The target is a Roadblock/LAMTOR2 domain-containing protein from Candidatus Thorarchaeota.

Target sequence: MDATIDNEWRMLYANNPKIQAFAVLKDGEVIWVTENFHGLVDSASDLAEATTSMREKIEINSVAYKRVASSPETLIATADNNQGHLLMALVEGSIWVVAWATHDSIPELTVLDLSKTAVQLIHRL

Starting minibinder: QSPELVEELHKQLIEFLEDVVARVLGQGVDPEVVYRTGREIKKAIDEAHEAGKIDTDKLISMIKRLARL

Backbone model:
């Protein structure tokens, strides 16, 4: 499981290096996270609920991300002051992949890349 | 959405759809169901492209539902 996630993260980063942090949530808990994204742990349950709520703001590690778009399958939120984008894509059930990308990334293209990674993880976690 | 973004989104969504079709065929899902569903999704992607406005979340959701067949 951890090697599978690590491989998919490495492929995602190789394809889109503006994505600089990555995590996997299951049942509202972080089950895998890059070193630079440990601040996500305290926000994991709120993130898992964010795609079904009408919540406009998501806070991680004292950075506020404003929800730009969401669906049952995806979430895009953007922080002020060039502090980047938070992106989520559903793998299946209660399993989500979460990424942070630099402010100069294009969110729609970025969440599409993340969604490709989500598909690769279906039935493997 | 700039015309350049619309063109790139269209390209990337078609590639994603093609990859998902290949994946689900490889898993042994009935080819008639896979190709019929894939054609419906491709039509939706092409219509969004012609309208010049792509609802990326909606189209990703359609492709991912195919991935779970």

All structures and binding effects described here are computed predictions, not measurements.

## Design 1

In the E8→A/L9→P/R23→Y/A67→R variant, predicted recognition of the target is far poorer. In the binder's first helix, A8 lets go of target L109, and P9 loses target E108 while probably distorting the helix. Y23 gives up the arginine's hydrogen bonds to the backbone of target V119 and I122. R67, in the third helix, finds the I122 backbone instead, but that apparently cannot offset the losses. The starting sequence remains the working design.

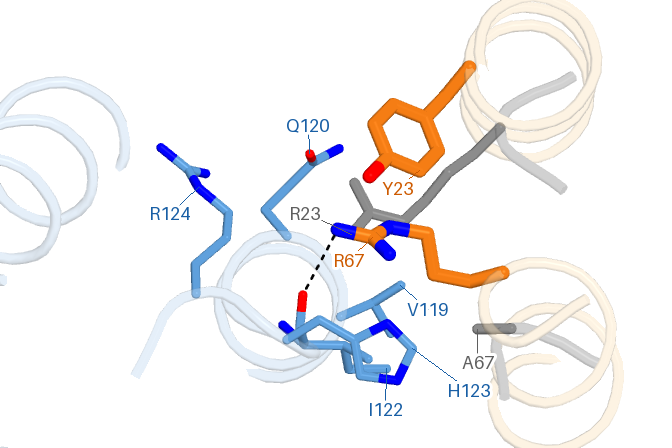
A67→R and R23→Y near target V119, Q120 and I122, with old side chains gray, new ones orange and target residues blue. Here and below, any dashes link polar atoms that lie close in one sampled model; the discussion ignores those that don't recur across predictions.

## Design 2

Should L5→R/Q12→E/A67→F/R68→E be made, recognition is expected to deteriorate sharply. R5 loses target L109. E12 forms a salt bridge with target K116 but also approaches the like charge of D113. F67 no longer touches the target steadily, and the charge reversal at binder position 68 removes a salt bridge to target E73. The whole binder shifts, making the individual effects hard to separate.

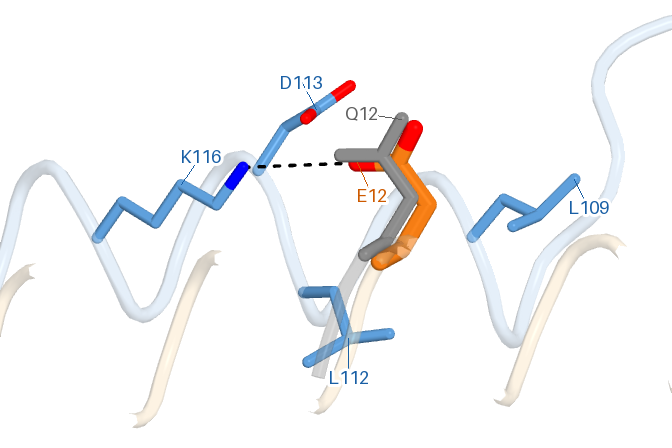
Q12→E beside target L109, D113 and K116.

## Design 3

If you make E8→Q/L9→Y/Q12→Y/T56→R, predicted binding goes down. Both tyrosines lie against target L109 and L112, but Y12 forfeits the hydrogen bond to K116. Q8 keeps its contact with target L109, while R56 only grazes the surface where threonine rested on target E108. Together, the larger side chains may crowd this patch.

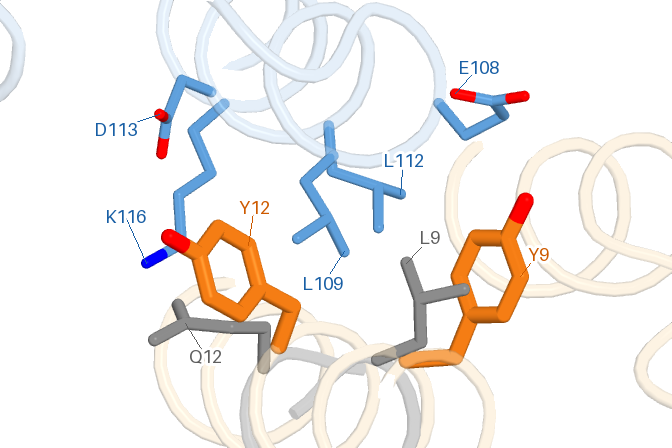
L9→Y and Q12→Y with target E108, L109, L112 and K116.

## Design 4

In the K64→R variant, the modelled interaction with the target is preserved. The binder's lysine forms a salt bridge with target E73 and hydrogen bonds to the backbone of E73 and L90. Arginine bonds to the L90 and V91 backbone and reaches V119, but drops the salt bridge. The exchange seems roughly even, and the edit is not kept.

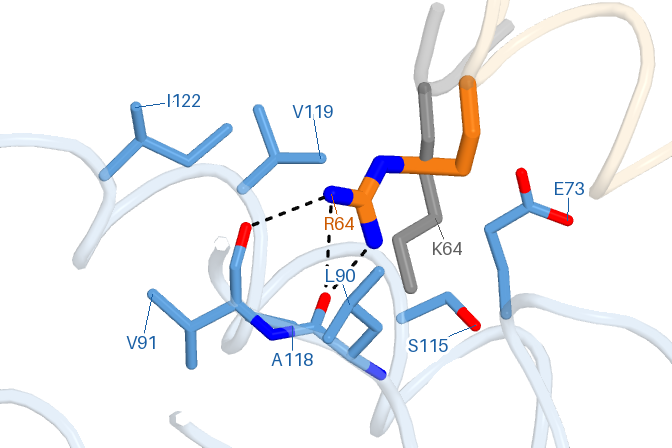
K64→R among target E73, L90, V91 and V119.

## Design 5

In the K64→Y variant, predicted recognition is better. Tyrosine also gives up the salt bridge, but it nestles against target E73, L90 and V119 and retains the hydrogen bond to the L90 backbone. Nearby, binder S61 gains a hydrogen bond to target E73. This partly hydrophobic site may prefer an uncharged side chain, which is less costly to withdraw from water. This becomes the working design.

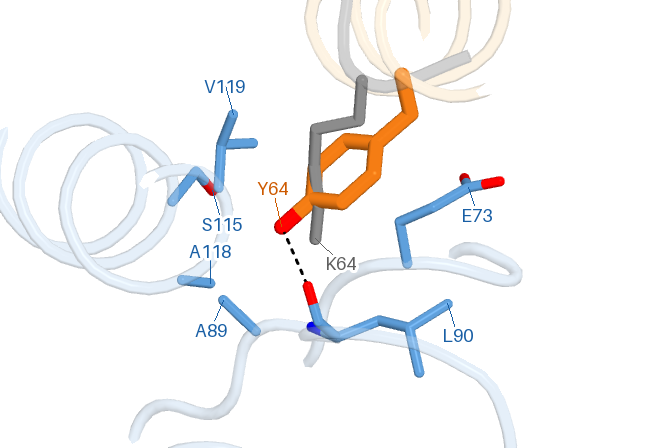
K64→Y among target E73, L90 and V119.

## Design 6

Should Q12→K be made, recognition is predicted to continue essentially unaltered. Binder position 12 trades its contacts with target L112 and K116 for contact with L109 and a salt bridge to D113. Binder D19 pairs with target K116 instead. With both charges available on the target here, one polar arrangement seems as good as the other, and Q12 stays.

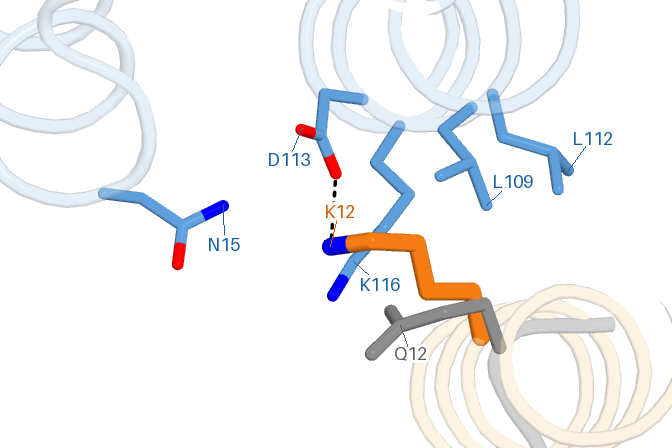
Q12→K near target L109, L112, D113 and K116.

## Design 7

If you make E8→M, computed binding stays put. Methionine leans on target L109 just as glutamate does, while binder L5 slips off target I106. A more hydrophobic side chain brings no evident benefit here, so the edit is left behind.

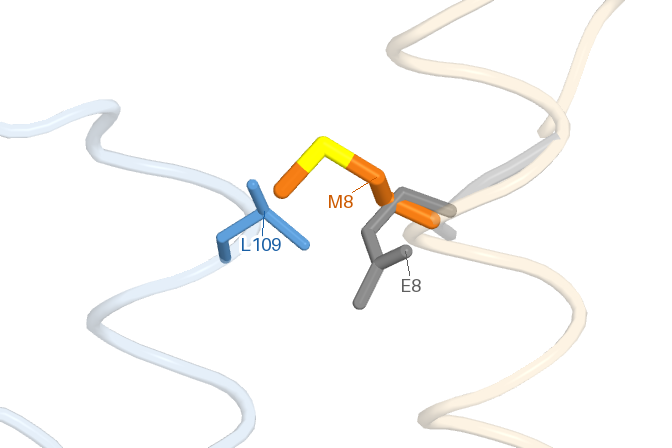
E8→M next to target L109.

## Design 8

In the L5→Q/L9→A/E15→K/Y64→F variant, the predicted interaction is greatly weakened. Q5 loses target L109, and the small A9 only brushes L109 and L112. K15 loses a faint contact with target K116. Lacking the hydroxyl, F64 cannot bond to the target's L90 backbone and settles toward S115 and A118. Thinner hydrophobic cover around L109 is a plausible cause, though no edit can be singled out.

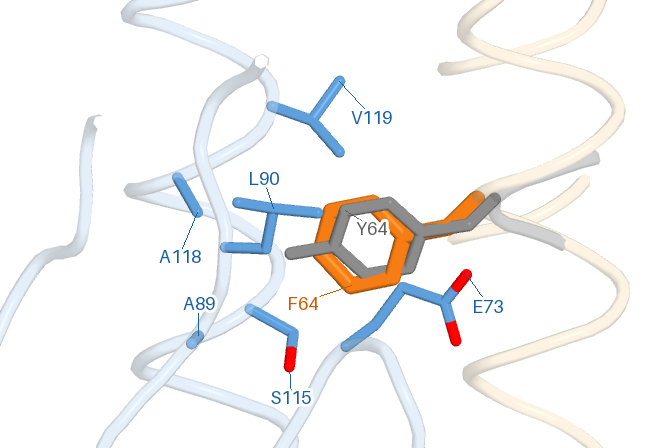
Y64→F with target E73, L90, S115, A118 and V119.

## Design 9

In the L5→V/E8→L/F16→D/R23→I variant, modelled recognition is poorer. The binder's F16 spans target L112, S115, K116 and V119, whereas aspartate reaches only K116. I23 cannot reproduce the arginine's hydrogen bond to the target backbone. L8 still touches target L109, but V5 does not. Replacing a broad aromatic contact with a small charged group probably contributes to the decline.

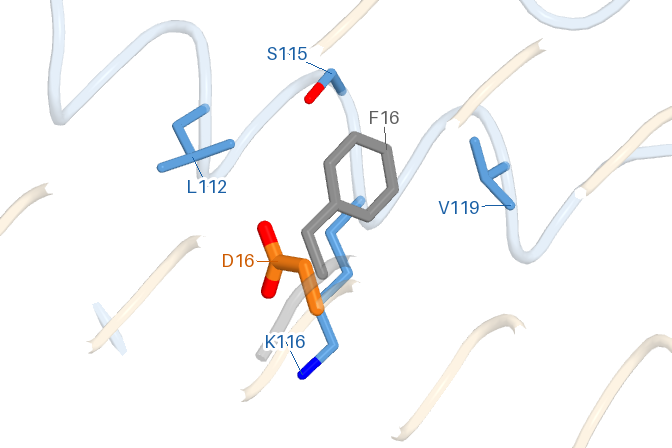
F16→D facing target L112, S115, K116 and V119.

## Design 10

Should L13→Q be made, recognition is expected to deteriorate severely. Leucine sits against target L112, which glutamine scarcely reaches. This edit comes alone, so the effect belongs to binder position 13. A polar amide is a poor partner for leucine, but so small a contact change may not explain everything, and L13 could also support the binder's own core.

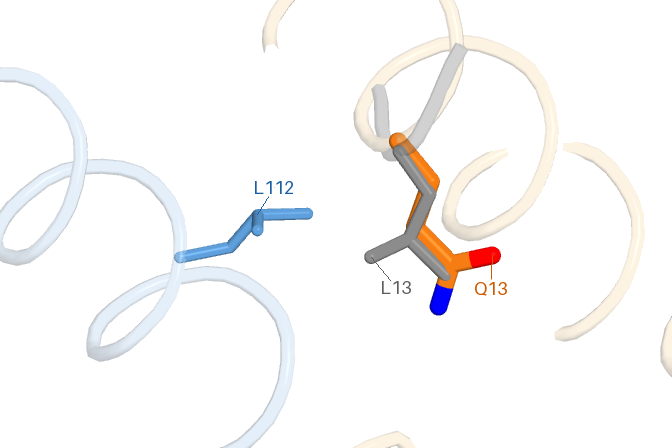
L13→Q opposite target L112.

## Design 11

If you make Q27→T, predicted binding holds steady. The binder's glutamine only skims target H123, and threonine has no lasting contact, so little seems to be at stake. The working design still carries only K64→Y.

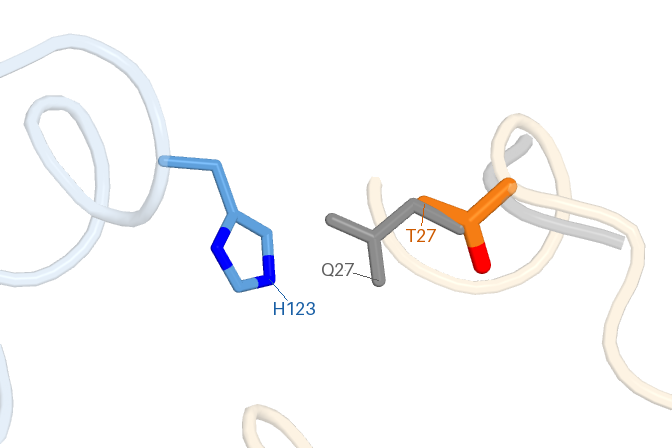
Q27→T near target H123.

## Design 12

In the T56→V/D57→N/Y64→L/R68→Y variant, the computed interaction is strengthened. All these edits lie in the binder's third helix. V56 keeps the contact with target E108, while N57 settles onto target A69 and S70 and hydrogen-bonds to T74. L64 touches only target E73, but Y68 takes over the contact and backbone hydrogen bond with L90 and also reaches I122. Binder R65 now supplies the salt bridge to target E73, and binder V20 meets target V119.

The helix appears to have redistributed its jobs while seating more closely at position 57. The gain belongs to the set, which is carried forward as the working design.

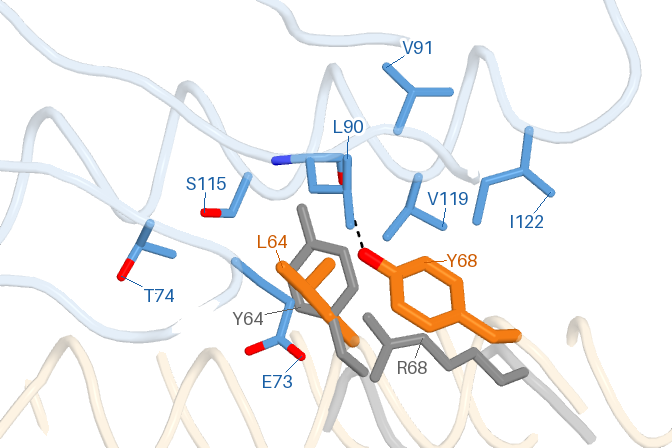
Y64→L and R68→Y with target E73, L90, V119 and I122.

## Design 13

In the K11→R/V24→L/V56→T/Y68→E variant, predicted recognition is intact. Binder positions 11 and 24 make no steady target contact before or after, and T56 still rests on target E108. E68 abandons target E73, L90 and I122 for E92. New polar links may compensate, from binder E15 to target K116 and from binder N57 and S61 to target S71. Y68 thus looks dispensable in this setting, but these edits are not adopted.

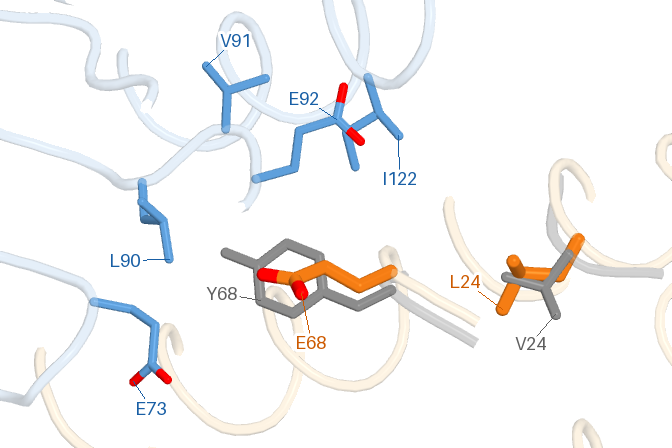
Y68→E and V24→L with target E73, L90, E92 and I122.

## Design 14

Should L9→Y/R23→L/V56→I/I60→Y be made, modelled recognition will deteriorate greatly. The binder's I60 fits among target T74, V111, L112 and S115. Tyrosine there loses S115, and binder N57 lifts away from target A69 and S70. Y9 keeps its contacts and I56 adds target L112, while L23 loses the hydrogen bonds to the target backbone. The extra bulk may prop the two surfaces apart.

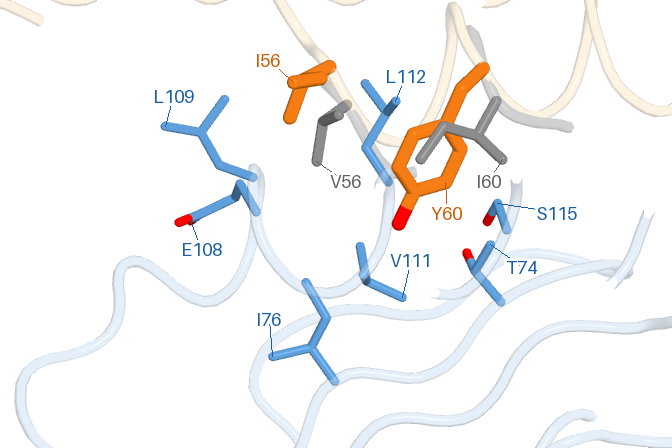
I60→Y and V56→I against target T74, E108, V111, L112 and S115.

## Design 15

If you make L5→E, expected binding stays about the same. Glutamate keeps the contact with target I106 and loses the one with L109. This end of the binder seems tolerant, which suggests that position 5 was not the main problem in designs 2, 8 and 9. The working design keeps L5.

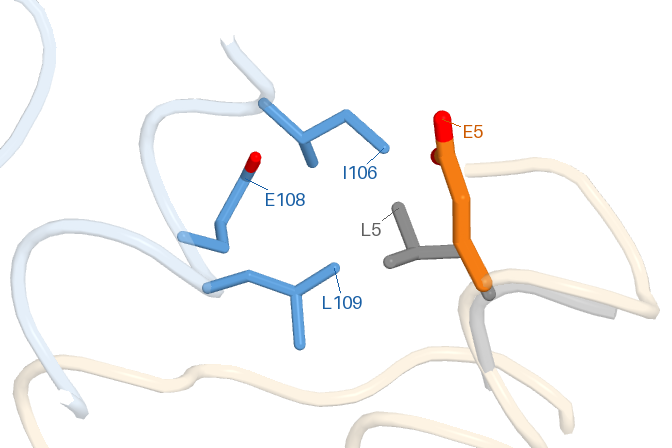
L5→E near target I106 and L109.

## Design 16

In the Q27→N variant, the predicted interaction is maintained. Like threonine earlier, the shorter asparagine loses the fleeting touch on target H123 at no apparent cost. Binder position 27 again looks peripheral, and Q27 stays.

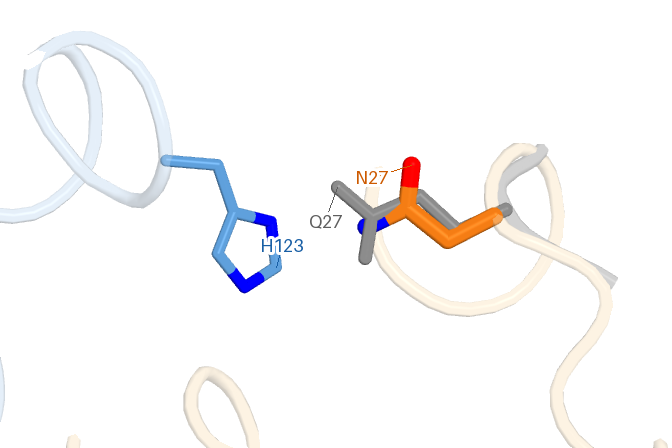
Q27→N near target H123.

## Design 17

In the V24→A/V56→T/N57→L/Y68→R variant, computed recognition is about unchanged. A24 makes no steady target contact, and T56 adds a hydrogen bond to target E108. L57 exchanges the hydrogen bond to target T74 for hydrophobic contact with I76, while R68 leaves target L90 and forms a salt bridge with E73. Binder R23 loses its bonds to the target backbone, so those are evidently not always required. Gains and losses seem to cancel, and the working design stands.

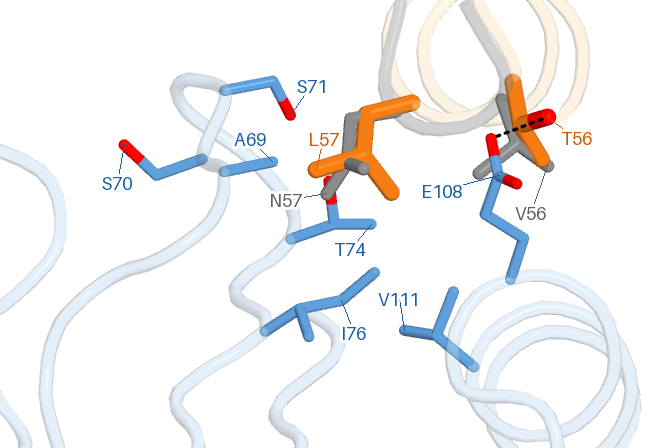
N57→L and V56→T with target A69, S70, T74, I76 and E108.

## Design 18

Should L9→E/F16→M/R23→F/I60→Q be made, recognition is predicted to fall steeply. E9 loses contact with the like-charged target E108, and M16 retains only S115 from the phenylalanine's broad footprint. F23 touches target V119 and I122 but cannot hydrogen-bond to them. Q60 bonds to target S115 and the V111 backbone, yet loses its snug fit against T74 and V111. The new polar bonds apparently do not repay the lost hydrophobic packing.

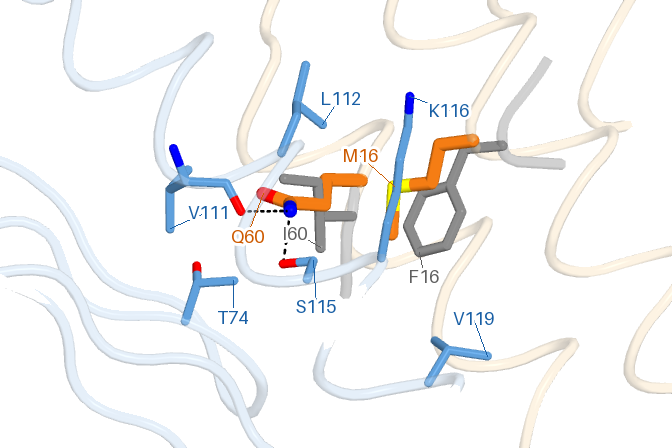
I60→Q and F16→M against target T74, V111, L112, S115 and V119.

## What the target wants

The best design overall is design 12, which differs from the start by T56→V/D57→N/K64→L/R68→Y. It is predicted to bind far better, with a confidently modelled interface.

Final sequence: QSPELVEELHKQLIEFLEDVVARVLGQGVDPEVVYRTGREIKKAIDEAHEAGKIDVNKLISMILRLAYL

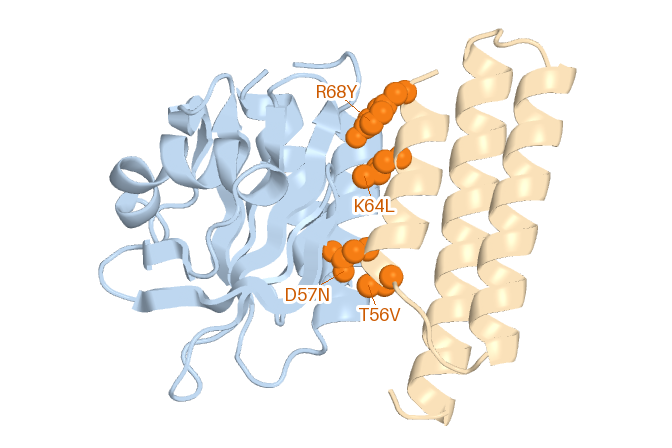
The final complex, with the target pale blue, the binder pale orange and the side chains that differ from the start as orange spheres.

The predictions favor hydrophobic cover along the target helix bearing L109, V111, L112 and V119, supplied by binder L9, L13, F16 and I60. The evidence is most direct for L13. Positions 9, 16 and 60 changed only alongside other edits, but every such design fared worse. The same holds for R23, whose long side chain reaches the target backbone at V119 and I122, although those bonds can lapse without a predicted penalty.

Around target E73 and L90, the predictions favor an uncharged residue at binder position 64, either tyrosine or, with its accompanying edits, leucine. In the best design, Y68 bonds to the target's L90 backbone, S61 and R65 engage target E73, and V56 and N57 seat the third helix. Positions 56, 57 and 68 accept other chemistries in combination, and positions 5, 8, 12 and 27 tolerate the single edits tried.

The changes to avoid, on these predictions, are polar or charged replacements for the central hydrophobic residues, shrinking L9 or F16, placing proline in the first helix, and crowding positions 9 and 60 with aromatic rings.